Nanobody mutations against the transcriptional regulator TrmB

The starting design was a nanobody modeled against a face of TrmB made mostly of strands and loops. All structures and binding effects described here were computed, not measured.

Target sequence: MIDFACKEFEIDAVVKCSLNLTRADLQILKYFIENDEKYHTAENISTSLNFDLSTAQKTVKKLHEKQILIRLQSNLDGGGYVFVYKVKSKKEIKDIIMSTVQSWIRRLENELEIWADDK

Starting nanobody: QVQLQESGGGLVQAGGSLRLSCAASGRKITFLDMGWYRQAPGKERELVATIDSQGDTFYADSVRGRFTIARDNAKNTVYLQMNSLNPEDTAVYYCNAFWVSGKGTSLYQYWGQGTQVTVSS

This is the structural model for those sequences.
């Protein structure tokens, strides 16, 4: 939810709010951005940032569903597979955030129009 | 272990096309995730496209609709078809491969030497 008191406008807070991220989600996203050429498994994230594996798994699934991470299915040499994740560019992330906010603005306008015309 | 050799770069006019090839040796690409990165002078290297071992693809927004990545497992080669080129596509293009060992405990990454693509206006 966006807070209209924009005096505290900071990029970390904007990213966290617009993407509905927890504090752990944001820390993991920042780690991906700092290591933007690398691919990571959930296990790698868990170990590198000292999060529970379940937390890392939830976060990478969430960020992939929001299209912030790309996901690859890597076949293991002995059979089976694992998912690996990489972050998209800051430009691409910016576009996703902007699209989300613009969609919300259009919905707000429609809802306010209906409310204003009620009766 | 895995060696990647790019080819197909060169000079092309804006609006033109090029097809890059990345020949792999030392390992079958059927077990690799493959991709293309590029680096323009003074810029950070950026992802262009990936294709995973299942054939699913990803494209950076800047190239979506213009570039196509494809794998040919029989020839152990990955291709990047680049259409509608513009001067902003000028860069060294690198082939990249990933392989994961164990239960995600080791990730191996391989890079080619790069091939220059120059798009003139």
């Amino acid at each position: 939810m966006i807070d209209f008191a924009c005096k505290e406008f900071e990029i970390d807070a904007v990213v966290k709010c617009s993407l509905n991220l927890t504090r752990a989600d944001l820390q993991i996203l920042k780690y991906f951005i700092e290591n933007d050429e690398k691919y990571h498994t959930a296990e790698n994230i868990s170990t590198s940032l000292n999060f529970d594996l379940s937390t890392a798994q939830k976060t990478v699934k969430k960020l992939h569903e929001k299209q912030i991470l790309i996901r690859l299915q890597s076949n293991l040499d002995g059979g089976g597979y694992v998912f690996v994740y990489k972050v998209k560019s800051k430009k691409e992330i910016k576009d996703i955030i902007m699209s989300t906010v613009q969609s919300w603005i259009r919905r707000l306008e429609n809802e306010l129009e209906i409310w204003a015309d009620d009766k | 272990q895995v060696q990647l050799q790019e080819s197909g770069g060169g000079l092309v006019q804006a609006g033109g096309s090029l097809r890059l090839s990345c020949a792999a040796s030392g390992r079958k690409i059927t077990f690799l995730d493959m991709g293309w990165y590029r680096q323009a002078p003074g810029k950070e290297r950026e992802l262009v496209a990936t294709i995973d071992s299942q054939g699913d693809t990803f494209y950076a927004d800047s190239v979506r609709g213009r570039f196509t990545i494809a794998r040919d497992n029989a020839k152990n080669t990955v291709y990047l078809q680049m259409n509608s080129l513009n001067p902003e596509d000028t860069a060294v293009y690198y082939c990249n491969a990933f392989w994961v060992s164990g239960k995600g405990t080791s990730l191996y990454q391989y890079w080619g030497q790069g091939t220059q693509v120059t798009v003139s206006s």

Numbering is sequential along each chain and follows no antibody scheme. Nanobody CDR1 and CDR2 lay along the target strand around L72 to N75, while CDR3 covered target Y39, L76 and V82. The framework took part too, with Y37 and L47 against target K86, and R45 in a salt bridge with target E37. Each mutant was built on and compared with the template, the best design up to that point.

Mutant 1. Q54I/F58L changed two CDR2 residues: Q54, which rested on target Q73, and F58, which lay against target I70 and K88. The predicted effect was negative, and neither mutation was kept. I54 only grazed target Q73, L58 shifted to target L72, and nanobody D52 and L47 lost contacts. Leucine may have covered the old patch less well than a ring, though either mutation could have been responsible.

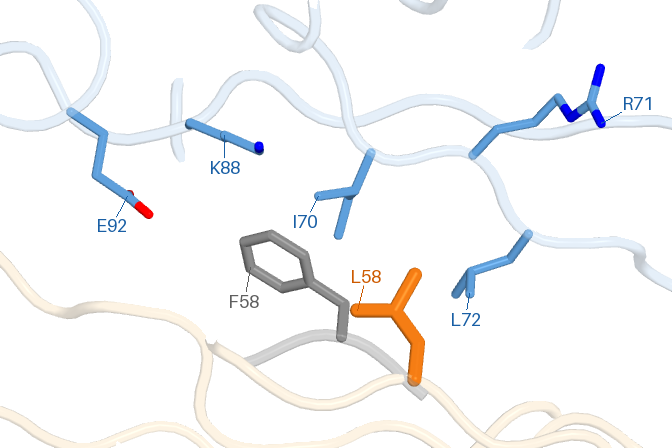
F58L near target I70, L72 and K88, with the old side chain gray, the new one orange and target residues blue. Here and below, any dashes link polar atoms that lie close in one sampled model; the text follows the consensus of the predictions, so the two can differ.

Mutant 2. V100I added one carbon to a CDR3 valine nestled among target S74, L76 and V82. It was predicted to impair binding severely and was discarded. I100 met target V84 in place of those neighbors, suggesting that the site fitted valine too closely to take more bulk.

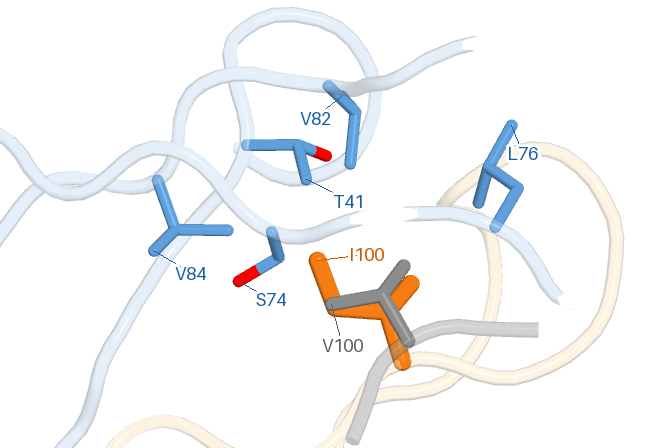
V100I with target S74, L76, V82 and V84.

Mutant 3. D52E/Q54N lengthened CDR2 residue D52, which touched target L72 and hydrogen-bonded to the Q73 backbone, and shortened Q54, which lay on target Q73. The pair was predicted to be deleterious, so the template stood. E52 kept the hydrogen bond, but N54 hardly reached target Q73 and nanobody F58 left target K88. The longer acid may have displaced the loop, but its effect was not isolated.

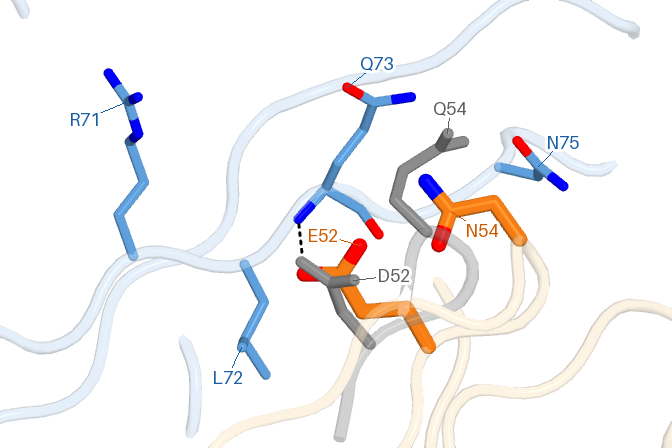
D52E/Q54N beside target L72, Q73 and N75.

Mutant 4. G102S gave a side chain to a CDR3 glycine that just brushed target L76. The predicted effect was neutral, and glycine stayed. S102 touched target D77, and new hydrogen bonds reached target D77 and N44, while nanobody D52 lost its bond to the target Q73 backbone. Gains and losses may have canceled.

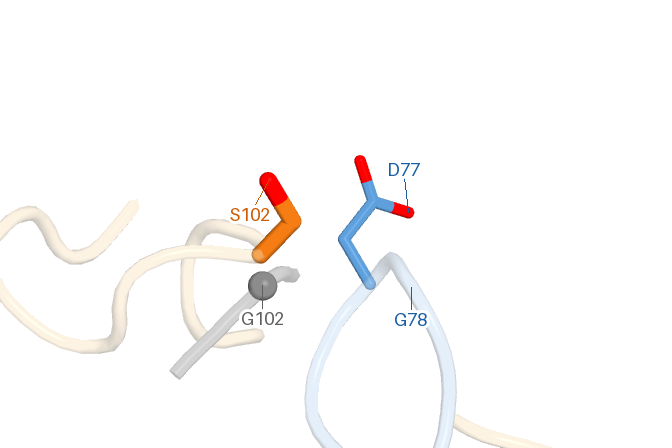
G102S next to target D77 and G78.

Mutant 5. S53N/Q54R altered CDR2 at S53, which hydrogen-bonded to target N75 and the Q73 backbone, and at Q54, which leaned on target Q73. This mutant was predicted to impair binding and was dropped. R54 still touched target Q73, but N53 lay against target N75 without either hydrogen bond. Losing the bonds made by the small serine was a plausible cause.

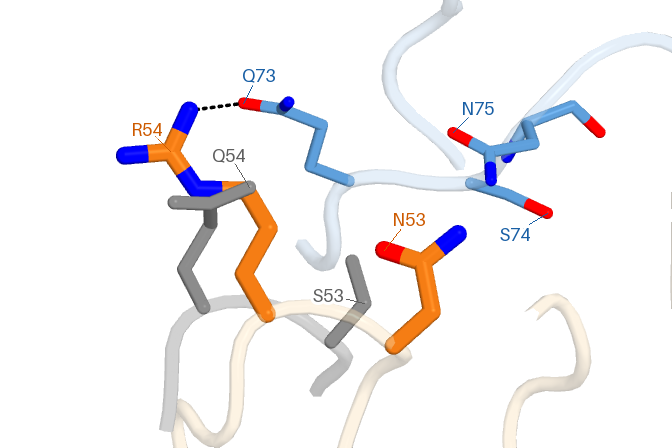
S53N/Q54R along target Q73, S74 and N75.

Mutant 6. R27N replaced the CDR1 arginine that formed a salt bridge with target D77. The predicted effect was negative, and arginine was retained. Short and uncharged, N27 found no lasting partner, so the lost attraction probably explained the result.

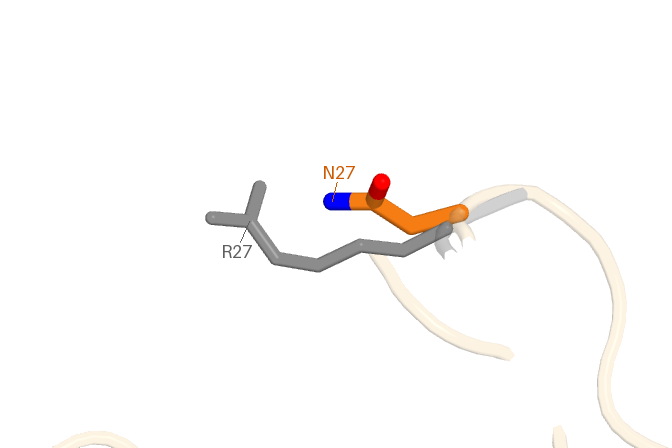
R27N with the old binder laid onto the new pose and no target residue near enough to draw.

Mutant 7. D56G/F58Y removed a CDR2 aspartate that had no stable hold on the target and added a hydroxyl to the ring lying on target I70 and K88. Together they were predicted to be beneficial, and this mutant became the template. G56 also stayed clear, Y58 kept target I70, and nanobody D52 and S53 gained packing against target Q73 and N75. Later templates showed Y58 hydrogen-bonding to target E92. That bond or a more flexible loop could have helped.

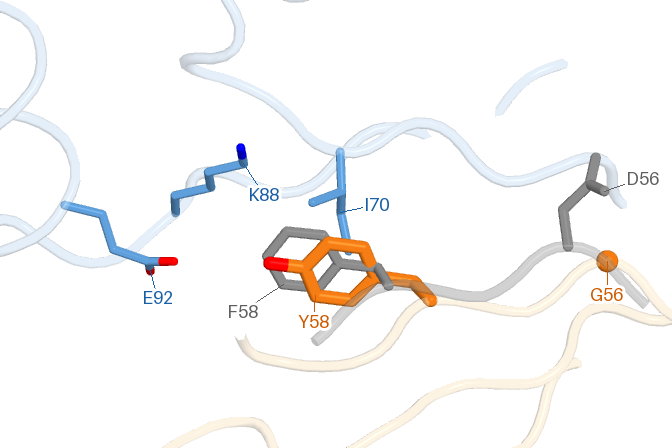
D56G/F58Y with target I70, K88 and E92.

Mutant 8. Q54N/T105G shortened Q54 in CDR2, which now touched target Q73 and hydrogen-bonded to N75, and trimmed T105 in CDR3, whose backbone bonded to target N44. The predicted effect was positive, and both mutations were carried forward. N54 remained on target Q73, G105 made no persistent contact, and nanobody F31 gained target N75. Several interactions disappeared, including the nanobody R27 salt bridge, so the contacts did not explain the gain. Q54N had fared differently in mutant 3, with another partner and template.

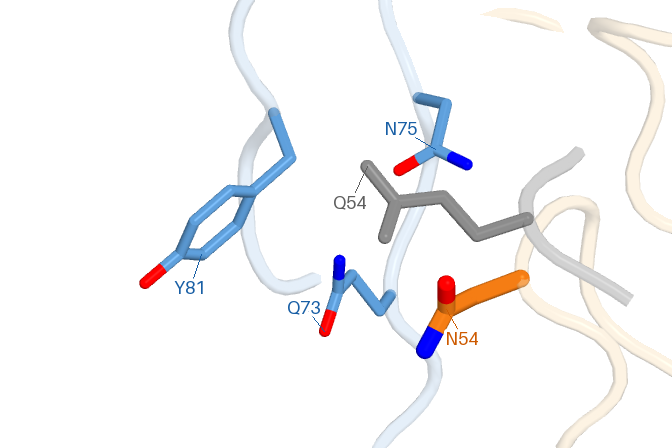
Q54N among target Q73, N75 and Y81.

Mutant 9. F31V/D52Y shrank the CDR1 ring that covered target N75, L76 and D77, and enlarged D52, which sat on target L72 and Q73 and bonded to the Q73 backbone. The pair was predicted to be strongly deleterious and was set aside. No reliable binding arrangement emerged. Crowding by tyrosine and lost coverage at position 31 were both possible causes.

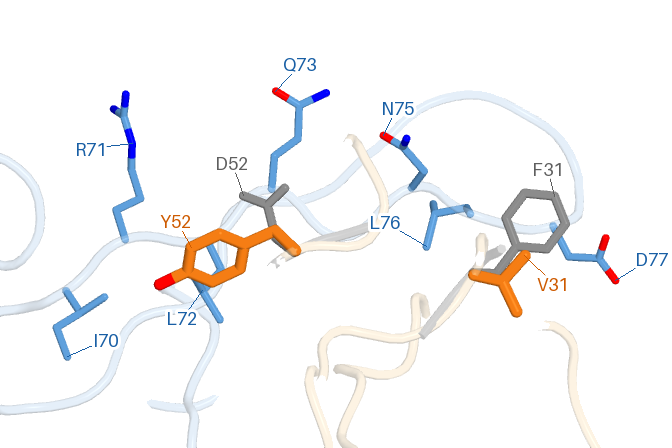
F31V/D52Y, laid onto the earlier design's pose, along target I70 to D77.

Mutant 10. Y58Q/L107H put polar residues in place of CDR2 Y58, which engaged target I70, K88 and E92, and CDR3 L107, which lay on target Y39. The predicted effect was sharply negative, leaving the template unchanged. The nanobody could not be placed with confidence. Glutamine probably lacked the broad packing surface of the ring, although histidine may have contributed.

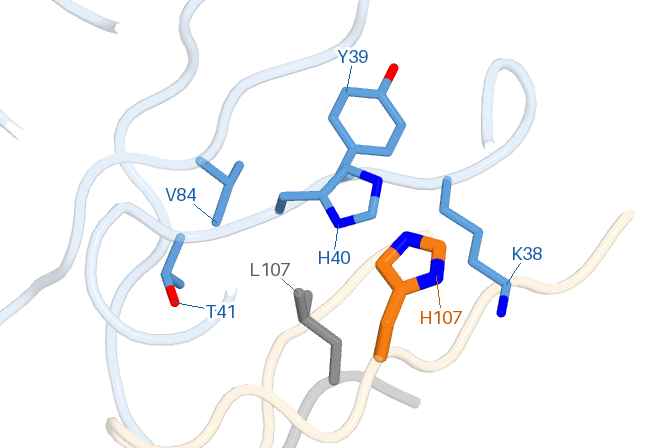
L107H near target Y39, H40 and T41.

Mutant 11. D33I/D52R replaced two aspartates that touched target L72: D33 in CDR1 also hydrogen-bonded to target S74, and D52 to the target Q73 backbone. Binding was predicted to be greatly impaired, and both aspartates stayed. The new side chains still packed against the strand, but both hydrogen bonds vanished, as did the one from nanobody S53 to the Q73 backbone. Nanobody R27 regained its salt bridge, which apparently could not make up for them.

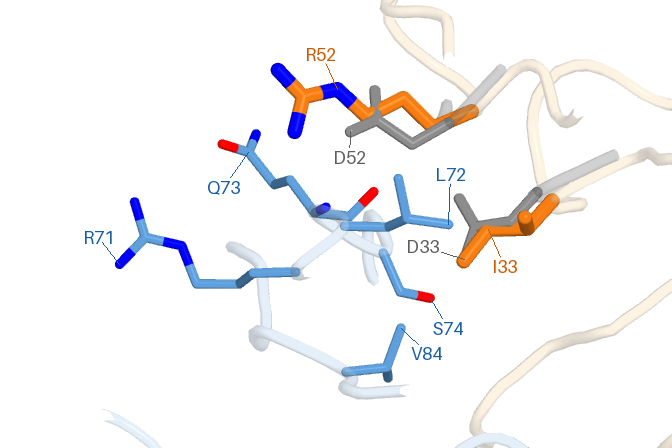
D33I/D52R facing target L72, Q73 and S74.

Mutant 12. F31H/Y58M exchanged the CDR1 phenylalanine on target N75 to D77 and the CDR2 tyrosine on target I70, K88 and E92. These mutations were predicted to be highly deleterious and were not adopted. The modeled complex was too uncertain to give contacts. Every mutant lacking a ring at position 58 had lost ground, though each carried a second mutation.

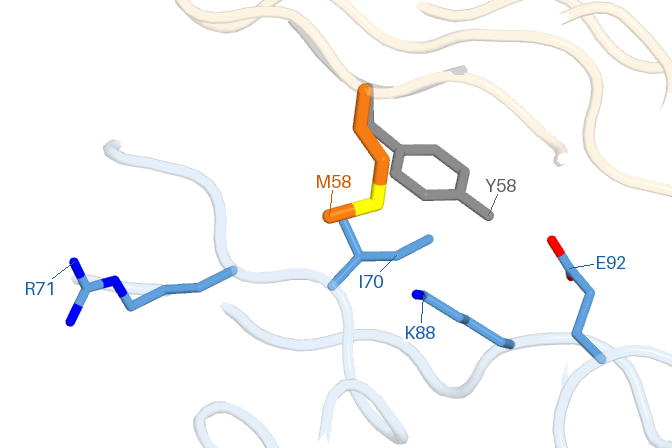
Y58M, laid onto the earlier design's pose, with target I70, K88 and E92.

Mutant 13. F98L reduced a CDR3 side chain that sat among target Y39, L72 and V84. It was predicted to improve binding and gave the new template. L98 kept target Y39 and V84 and withdrew from L72, while nanobody V100 gained contact with target S74. The smaller hydrophobic residue may have let CDR3 settle more comfortably.

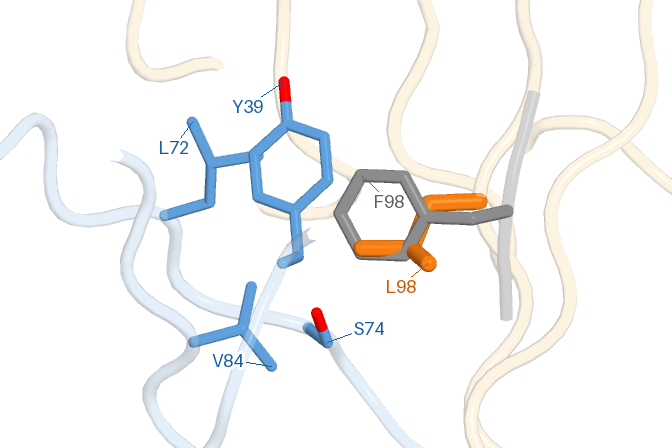
F98L among target Y39, L72 and V84.

Mutant 14. L98W put tryptophan in place of the leucine resting on target Y39 and V84. The predicted effect was strongly negative, so leucine remained. W98 touched target Y39 and L72 but not V84, and nanobody D33 lost target L72. The order of leucine, then phenylalanine, then tryptophan suggested limited room here.

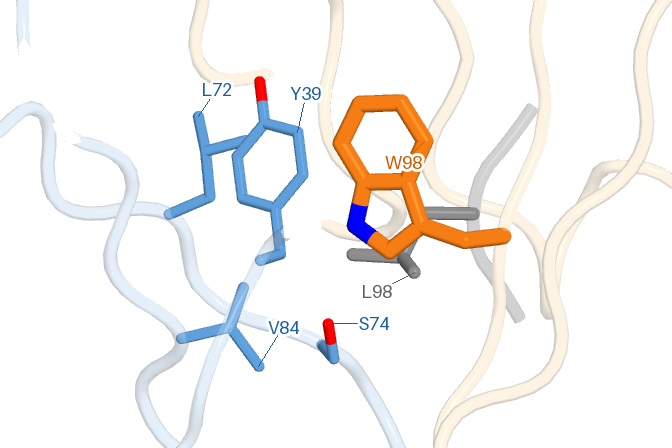
L98W with target Y39, L72 and V84.

Mutant 15. F31I/G102S changed the CDR1 ring, now on target L76 and D77, and the CDR3 glycine at the edge of target L76. The combination was predicted to be neutral and was not kept. I31 held only target D77, S102 skimmed both residues, and nanobody L107 gained target V84. A ring at position 31 therefore seemed dispensable, at least alongside S102.

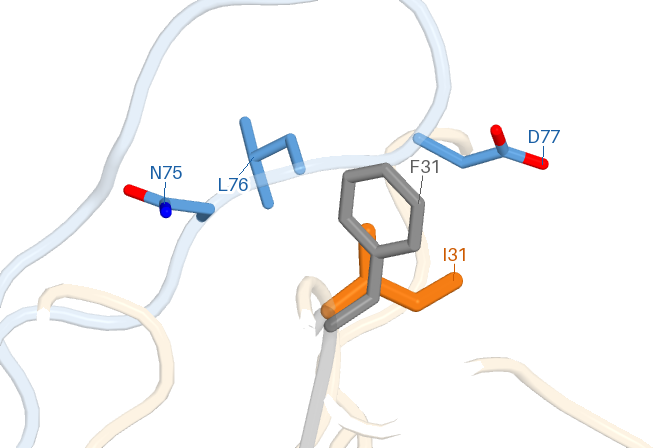
F31I beside target N75, L76 and D77.

Mutant 16. L107T placed a small polar residue where CDR3 lay against target Y39 and H40. Predicted binding was essentially unchanged, and the template stood. T107 hydrogen-bonded to the target Y39 backbone, and the nanobody G105 backbone bonded to target N44, perhaps offsetting the lost packing.

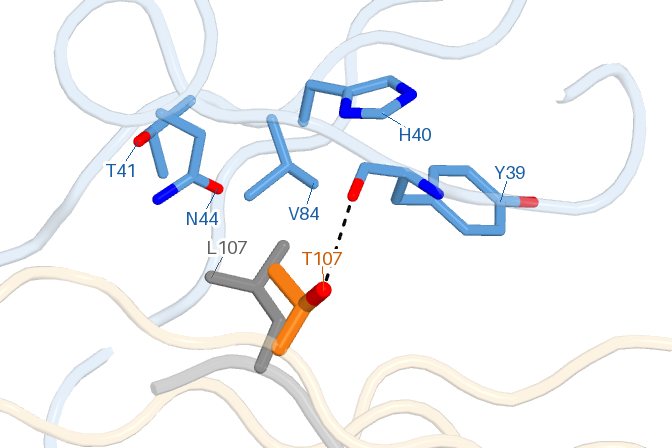
L107T near target Y39, H40 and N44.

The best design overall was mutant 13, carrying Q54N/D56G/F58Y/F98L/T105G. It was predicted to bind far better than the starting design, with a confidently modeled interface.

Final nanobody: QVQLQESGGGLVQAGGSLRLSCAASGRKITFLDMGWYRQAPGKERELVATIDSNGGTYYADSVRGRFTIARDNAKNTVYLQMNSLNPEDTAVYYCNALWVSGKGGSLYQYWGQGTQVTVSS

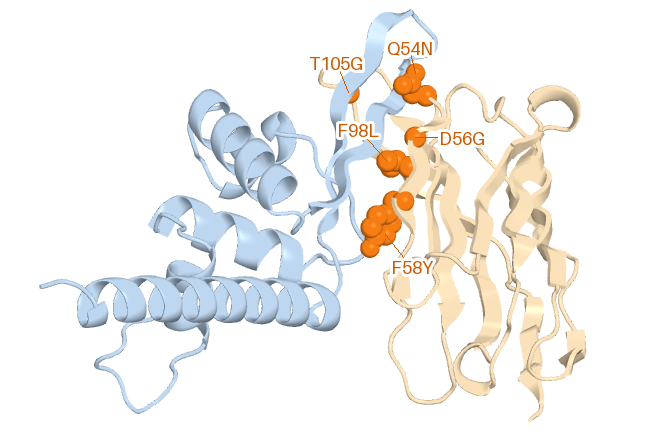
The whole final complex, with the target pale blue, the nanobody pale orange and side chains that differ from the start as orange spheres.

The predictions favored short polar side chains along target L72 to N75, where nanobody D33, D52 and S53 supplied hydrogen bonds. They also favored compact hydrophobic residues in CDR3, with L98 against target Y39 and V84, and V100 against target S74, L76 and V82. Single mutations gave those two size preferences the clearest support. At nanobody position 58, paired mutations pointed to an aromatic ring over target I70 and K88, with tyrosine also able to reach E92.

Nanobody positions 31, 102 and 107 tolerated some variation. Arginine at 27 was preferred to asparagine, although the final model lacked its salt bridge. Framework contacts with target E37 and K86 persisted but were never tested, nor were the like-charge approaches of nanobody E44 and D61 to target D36 and E92. The predictions argued mainly against extra bulk at nanobody 98 and 100 and, less directly, against larger residues at 52, loss of the ring at 58, and giving up hydrogen bonds to the target strand.